Interviewer: A helix-borne tyrosine sits amid hydrophobic side chains and flanking arginines on our target, the protein component of ribonuclease P.

The target sequence is: MAPREHSADETPRRPNSLKTEGLSRGQRLRRPREFQEAYAQGRRWAGRYMVLWLRSGEGAALRLGVVASRRIGGAVKRNRARRLLRELFRRERKHMRGDCDVVLVARKELLDAGWEELVSELRGLARAAGLLPTADNGSRYT

The starting 64-residue minibinder is: FTEEELEKLDFEELGDLLEKLFKAFAAGLVSEKEFRRNKKMILKQMMKLQKEDEAEDEEEDENQ

Co-folded model of the target and the binder:
Amino acid sequence: MAPREHSADETPRRPNSLKTEGLSRGQRLRRPREFQEAYAQGRRWAGRYMVLWLRSGEGAALRLGVVASRRIGGAVKRNRARRLLRELFRRERKHMRGDCDVVLVARKELLDAGWEELVSELRGLARAAGLLPTADNGSRYT
Amino acid sequence: FTEEELEKLDFEELGDLLEKLFKAFAAGLVSEKEFRRNKKMILKQMMKLQKEDEAEDEEEDENQ
């Protein structure tokens, strides 16, 4: 019997697939100047759990930058919040369109929210920012 | 705003302040000169805090 007893579920040693459950490197906003450009452009939408900023400029391709507020707590909690935002955006990115990048700021309440609440808020902020079609208008006009 | 006043704010407060500054400028409540000056100061502080937090958090991530 071959010992493929990596029965370990999501073994972290697997090549890239488990280490990159979030966005790929080309989908992350990394340069400090690009974050500054997002803030400097002033396009911001705030929710209960997160804040969304848009960035237009060179290299924009729906990349994601994440920031975690010190209000969340220490570095462990902030890193968890960043990972949560990356996973959230990764799942929703395929539905988005735009010539911009996104910066998401995790707010204090983020880690207390349910997944469905976070999905709903991201979609609402993205619609307000023009990244998603208006879902309610798509099904009915009231 | 002075730099000392801005150093008392956290990242989210600075973002809120920046939004208010944009709205005040659009409403004609601040001059272009004051808008640019305050915007530069706010951005500088936001980037300072973000860089400091990321350095601390990267140290935690590289813990083994």
């Amino acid at each position: 019997m071959a010992p493929r007893e990596h029965s370990a579920d999501e073994t972290p040693r697997r090549p890239n697939s488990l280490k990159t459950e979030g966005l790929s490197r080309g989908q992350r906003l990394r340069r400090p100047r690009e974050f500054q450009e997002a803030y400097a452009q002033g396009r911001r939408w705030a929710g209960r759990y997160m804040v969304l900023w848009l960035r237009s400029g060179e290299g924009a391709a729906l990349r994601l930058g994440v920031v975690a507020s010190r209000r969340i707590g220490g570095a462990v909690k902030r890193n968890r919040a960043r990972r949560l935002l990356r996973e959230l955006f990764r799942r929703e990115r395929k539905h988005m369109r735009g010539d911009c990048d996104v910066v998401l700021v995790a707010r204090k309440e983020l880690l207390d929210a349910g997944w469905e609440e976070l999905v709903s808020e991201l979609r609402g902020l993205a619609r307000a920012a023009g990244l998603l079609p208006t879902a309610d208008n798509g099904s009915r006009y009231t | 705003f002075t730099e000392e006043e801005l150093e008392k704010l956290d990242f989210e407060e600075l973002g809120d302040l920046l939004e208010k500054l944009f709205k005040a400028f659009a409403a004609g409540l601040v001059s272009e000169k004051e808008f640019r000056r305050n915007k530069k100061m706010i951005l500088k502080q936001m980037m300072k805090l973000q860089k400091e937090d990321e350095a601390e958090d990267e140290e935690e991530d590289e813990n083994q």

How are its mutations judged?

Designer: Every structure and outcome here is inferred from a computational model of the interface, and none is measured. Each step mutates the template, the best binder so far, and only an improvement replaces it.

Interviewer: Does the binder attach better with methionine in place of Glu54, glutamate in place of Asp57 and alanine in place of Glu60, all in helix 3?

Designer: Yes, it is predicted to attach better, and becomes the template. Glu54 only grazes the target, whereas Met54 rests against target Arg30, Pro32 and Phe35, plausibly burying hydrophobic surface. Position 57 trades salt bridges with target Arg78 and Arg82 for one with Arg86, while Ala60 gives up packing. No single mutation can take the credit.

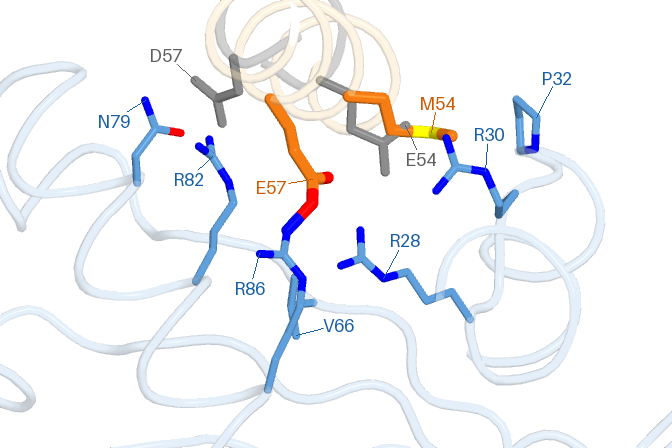
Glutamate in place of Asp57 and methionine in place of Glu54, old side chains gray and new orange, near target Arg30, Pro32 and Arg86 in blue. These views use one predicted model apiece and draw its polar contacts as dashes; the text goes by what most predictions agree on, which may be fewer bonds.

Interviewer: Tighter or looser with proline in place of Phe22, glutamate in place of Gln50 and leucine in place of Glu62?

Designer: Much looser in the model. Pro22 loses contact with target Gln41 and Gly42 and may distort helix 2. Glu50 still hydrogen-bonds to target Tyr39, but puts a charge beside its nonpolar neighbour Phe35.

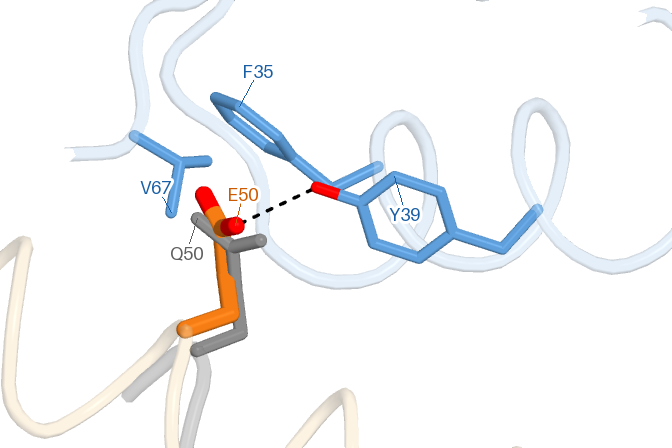
Glutamate in place of Gln50, with target Phe35, Tyr39 and Val67.

Interviewer: Will glutamine in place of Glu12, tyrosine in place of Phe22 and threonine in place of Ala60 engage the target more strongly?

Designer: No, far less strongly, by prediction. In helix 2, neutral Gln12 forfeits salt bridges to target Arg71 and Arg107 and a hydrogen bond to Ser69. Tyr22 exchanges its packing for a hydrogen bond to the target's Ala40 backbone.

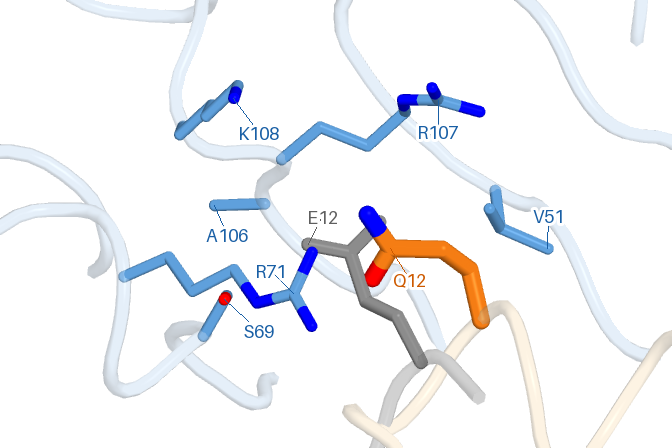
Glutamine in place of Glu12, with target Ser69, Arg71 and Arg107.

Interviewer: What do threonine in place of Glu12, isoleucine in place of Glu13 and leucine in place of Gln50 do to the complex?

Designer: They greatly weaken the modelled complex. Short Thr12 hardly reaches the target. Leu50 lies against target Pro32 and Phe35, but has no polar group to hydrogen-bond with Tyr39.

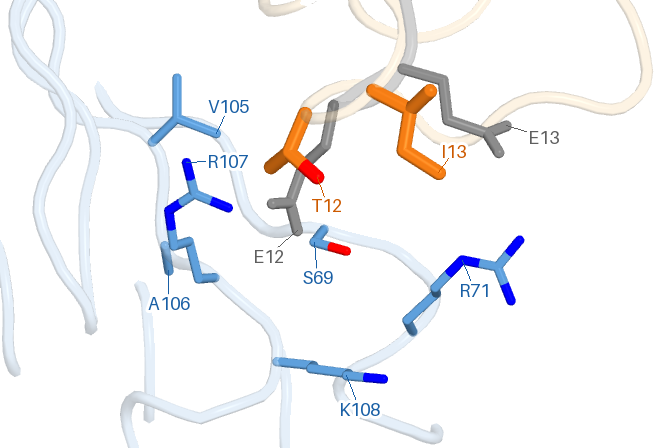
Threonine in place of Glu12 and isoleucine in place of Glu13, with target Ser69, Arg71 and Arg107.

Interviewer: Does binding improve on the template with lysine in place of Glu19, leucine in place of Met47 and methionine in place of Glu56?

Designer: No, predicted binding declines sharply. Removing the two acids breaks their salt bridges to target Arg44, Arg78 and Arg82. Branched Leu47 also misses target Phe35 and Tyr39, which the flexible methionine reaches.

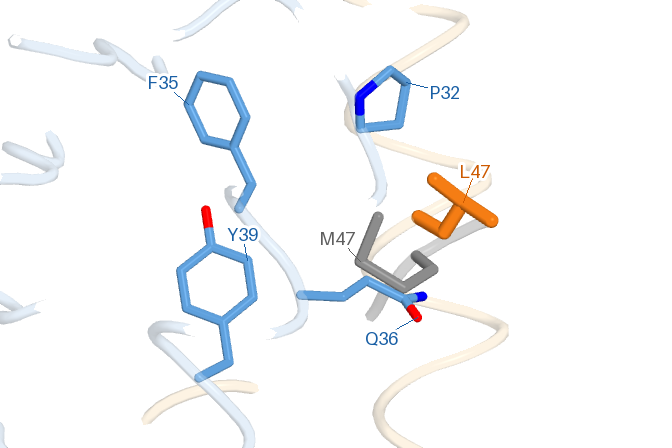
Leucine in place of Met47, with target Pro32, Phe35, Gln36 and Tyr39.

Interviewer: Good or bad for binding: asparagine in place of Phe22, phenylalanine in place of Gln50 and valine in place of Met54?

Designer: Very bad, as computed. The smaller Asn22 and Val54 lose steady contact with the target. Phe50 meets target Pro32 and Phe35 but, like leucine, sacrifices the hydrogen bond to Tyr39.

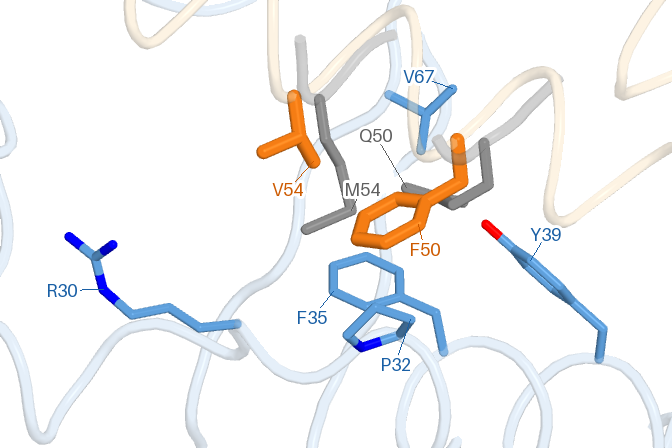
Phenylalanine in place of Gln50 and valine in place of Met54, with target Pro32, Phe35 and Tyr39.

Interviewer: Is attachment better with tyrosine in place of Lys39, leucine in place of Asp53 and tyrosine in place of Met54?

Designer: No, it is expected to be far poorer. Asp53 bonds to the target's Ala68 backbone and pairs with its Arg82, and leucine can do neither. Tyr54 retains only target Phe35, while the binder's new Tyr39 preserves the lysine's contacts.

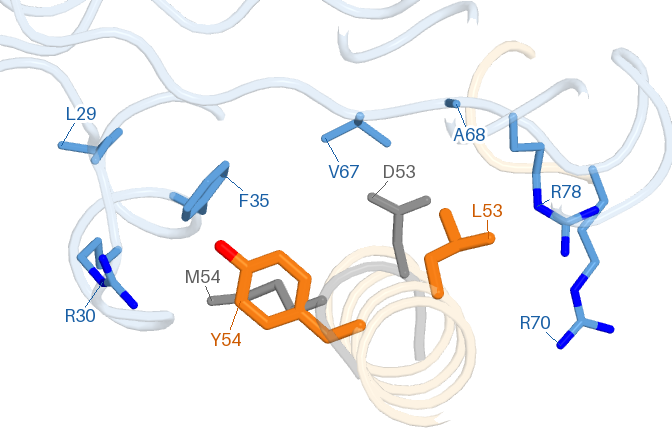
Leucine in place of Asp53 and tyrosine in place of Met54, with target Phe35, Val67 and Ala68.

Interviewer: Tighter or looser after serine in place of Asp10, aspartate in place of Glu56 and glutamine in place of Glu62?

Designer: Far looser, the model predicts. Loop residue Ser10 cannot form the salt bridge to target Arg71. Asp56 pairs with target Arg78 but no longer Arg82, suggesting that length matters alongside charge.

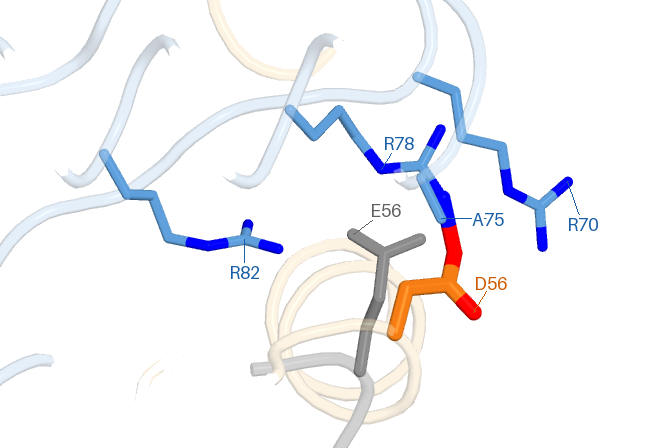
Aspartate in place of Glu56, with target Ala75, Arg78 and Arg82.

Interviewer: Will valine in place of Glu12, phenylalanine in place of Asp53 and serine in place of Glu57 let the binder engage more strongly?

Designer: No, about as strongly in the prediction, so the template stays. All three lose salt bridges. However, Val12 gains a backbone hydrogen bond to target Arg44, and Phe53 leans on target Val67 and Ser69, which may compensate.

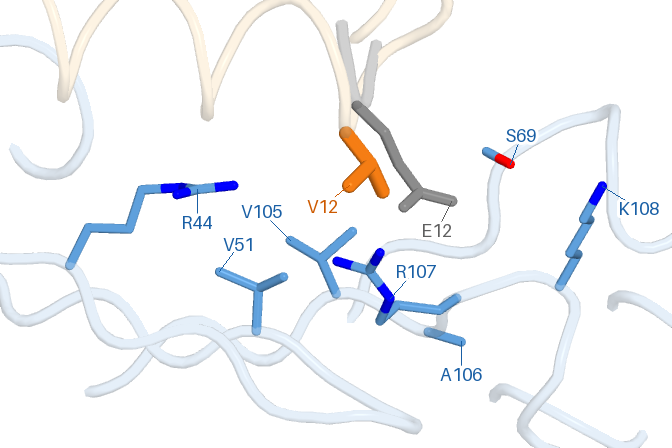
Valine in place of Glu12, with target Arg44, Ser69 and Arg107.

Interviewer: How does the complex respond to glutamine in place of Asp16, glycine in place of Glu52 and glutamine in place of Glu56?

Designer: It is predicted to weaken. These positions lose salt bridges to target Arg44, Arg70, Arg78 and Arg82, although Gln56 manages a hydrogen bond to target Arg78. Glycine may also loosen helix 3.

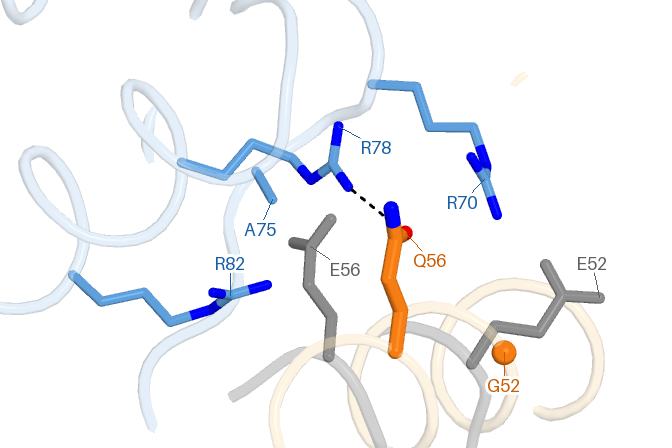
Glutamine in place of Glu56 and glycine in place of Glu52, with target Arg70, Arg78 and Arg82.

Interviewer: Against the template, does binding improve with leucine in place of Phe11, methionine in place of Glu19 and threonine in place of Gln50?

Designer: Yes, modelled binding improves, and all three carry forward. Thr50 keeps the hydrogen bond to target Tyr39 with a shorter side chain, and Leu11 still covers target Val67 and Val105. Met19 swaps a salt bridge for packing against target Gly42 and Arg44. The binder may sit better overall, since its Glu12 gains a backbone hydrogen bond to target Arg44, though it stops pairing with Arg107.

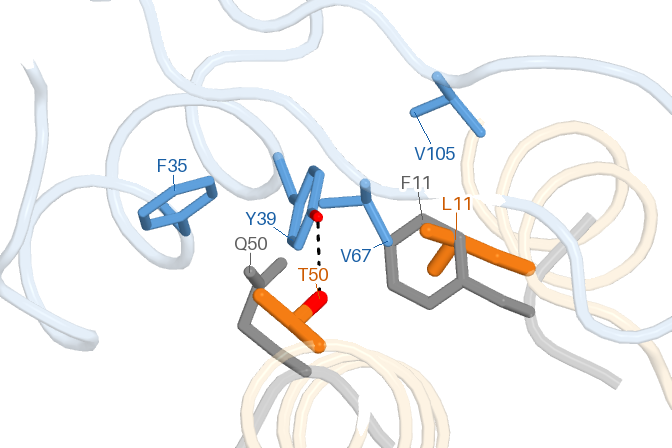
Threonine in place of Gln50 and leucine in place of Phe11, with target Phe35, Tyr39, Val67 and Val105.

Interviewer: Good or bad: valine in place of Glu12, valine in place of Leu17 and arginine in place of Lys20?

Designer: Good for predicted binding, and this becomes the template. Val12 loses the hydrogen bond to target Ser69, keeps the backbone bond to Arg44 and nestles against Val51, a suitably nonpolar partner. Leu11 now reaches target Tyr39. Binder positions 17 and 20 have no lasting target contact, but could contribute indirectly.

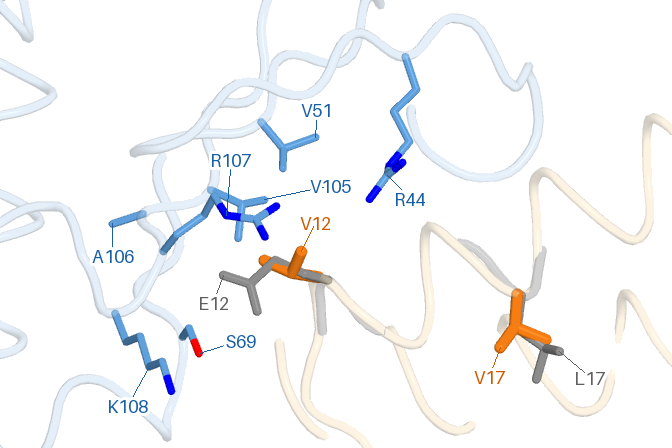
Valine in place of both Glu12 and Leu17, with target Arg44, Val51 and Arg107.

Interviewer: Does it attach better with histidine in place of Phe25, alanine in place of Lys40 and glutamate in place of Asn63?

Designer: No, about as before in the model, so the template stands. None of these positions touches the target consistently, before or after.

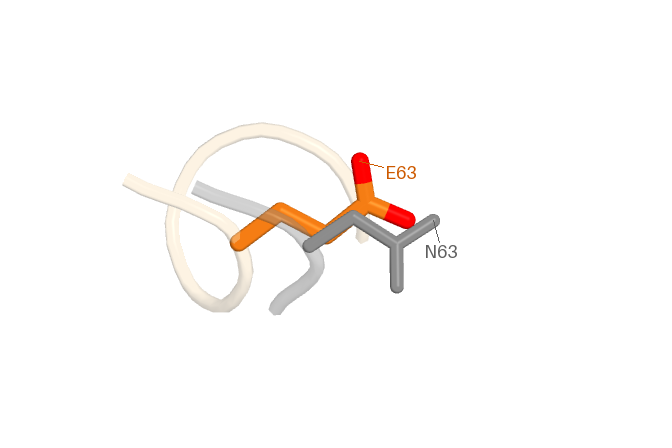
Glutamate in place of Asn63, with no target residue near enough to draw.

Interviewer: Tighter or looser with alanine in place of Leu11, glycine in place of Ala60 and lysine in place of Asp61?

Designer: Neither, really, as predicted. Ala11 gives up packing with target Tyr39, Val67 and Val105, and Lys61 approaches the similarly charged target Arg28. The contacts don't explain why this is tolerated.

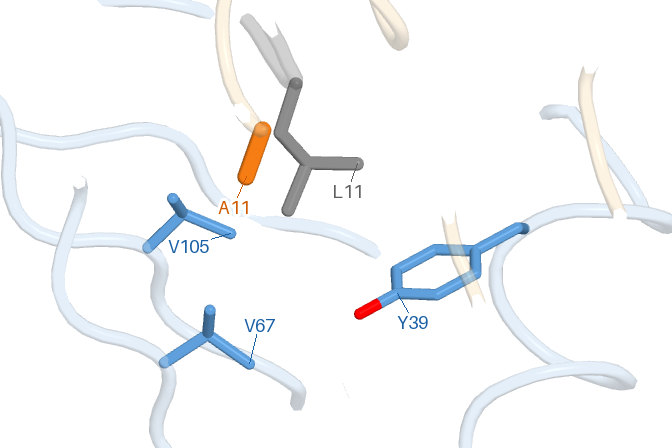
Alanine in place of Leu11, with target Tyr39, Val67 and Val105.

Interviewer: Will lysine in place of Met47, tryptophan in place of Leu49 and leucine in place of Met54 strengthen engagement?

Designer: No, computed engagement is about as strong. Trp49 keeps contact with target Arg70, and Leu54 with target Pro32 and Phe35. Lys47 sheds hydrophobic contacts, perhaps offset by new backbone hydrogen bonds to target Gln36.

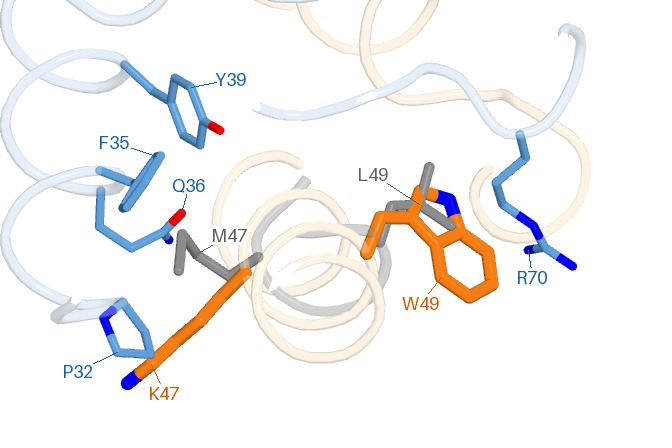
Lysine in place of Met47 and tryptophan in place of Leu49, with target Phe35, Gln36 and Arg70.

Interviewer: What do glutamine in place of Val12, tryptophan in place of Lys51 and leucine in place of Asp53 do to the complex?

Designer: They are predicted to weaken it severely. Gln12 loses target Val51, and Trp51 only brushes target Pro32. Leu53 again drops the bonds to target Ala68 and Arg82, and binder Glu56 loses that arginine too.

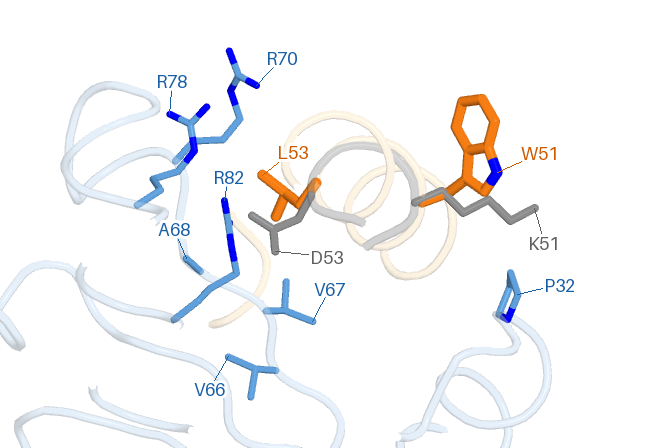
Leucine in place of Asp53 and tryptophan in place of Lys51, with target Pro32, Ala68 and Arg82.

Interviewer: Is binding better than the template's with lysine in place of Leu9, methionine in place of Glu13 and histidine in place of Leu18?

Designer: No, expected binding declines. Binder positions 8 and 9 lose backbone hydrogen bonds to target Arg71 and Arg70, and Met13 cannot pair with target Arg71. His18 hydrogen-bonds to the target's Tyr39 backbone, but loses leucine's packing against that residue.

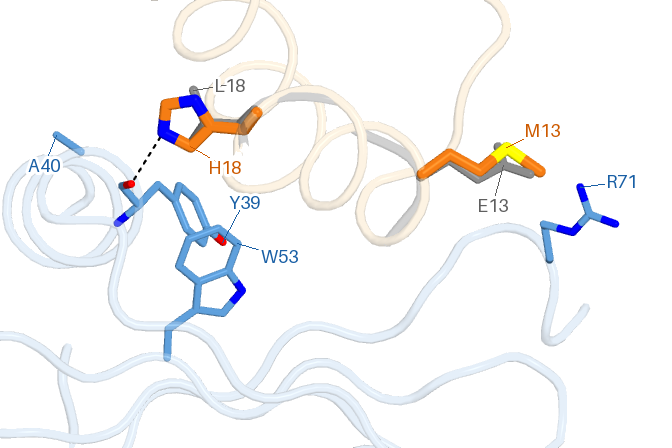
Histidine in place of Leu18 and methionine in place of Glu13, with target Tyr39, Trp53 and Arg71.

Interviewer: Which design is best overall?

Designer: The one from step twelve, predicted to bind far better than the start, with a confidently modelled interface. It carries Leu11, Val12, Val17, Met19, Arg20, Thr50, Met54, Glu57 and Ala60.

Its sequence is: FTEEELEKLDLVELGDVLMRLFKAFAAGLVSEKEFRRNKKMILKQMMKLTKEDMAEEEEADENQ

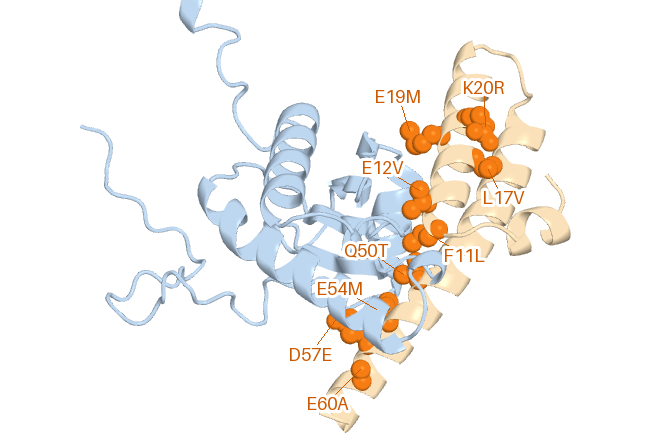
The final complex, target pale blue and binder pale orange, with side chains that differ from the start as orange spheres.

Interviewer: What does this target want from a binder?

Designer: The predictions favor a hydrophobic centre bordered by acids, though grouped mutations leave each position's role an inference. Nonpolar binder residues 18, 43, 46 and 47 surround target Tyr39, and methionine or leucine at 54 covers target Pro32 and Phe35. Position 50 does best with a neutral hydrogen-bond partner for that tyrosine, threonine or glutamine. Valine suits position 12, beside target Val51, and phenylalanine suits 22.

Around that centre, acids at binder positions 10, 13, 16, 53, 56 and 57 meet the target's arginines, with glutamate's reach apparently useful at 56. The predictions argue against leucine at 53, though phenylalanine is tolerated there in one combination. They also disfavor glutamine or threonine at 12, glutamate or a purely hydrophobic side chain at 50, and shortening or neutralizing Glu56.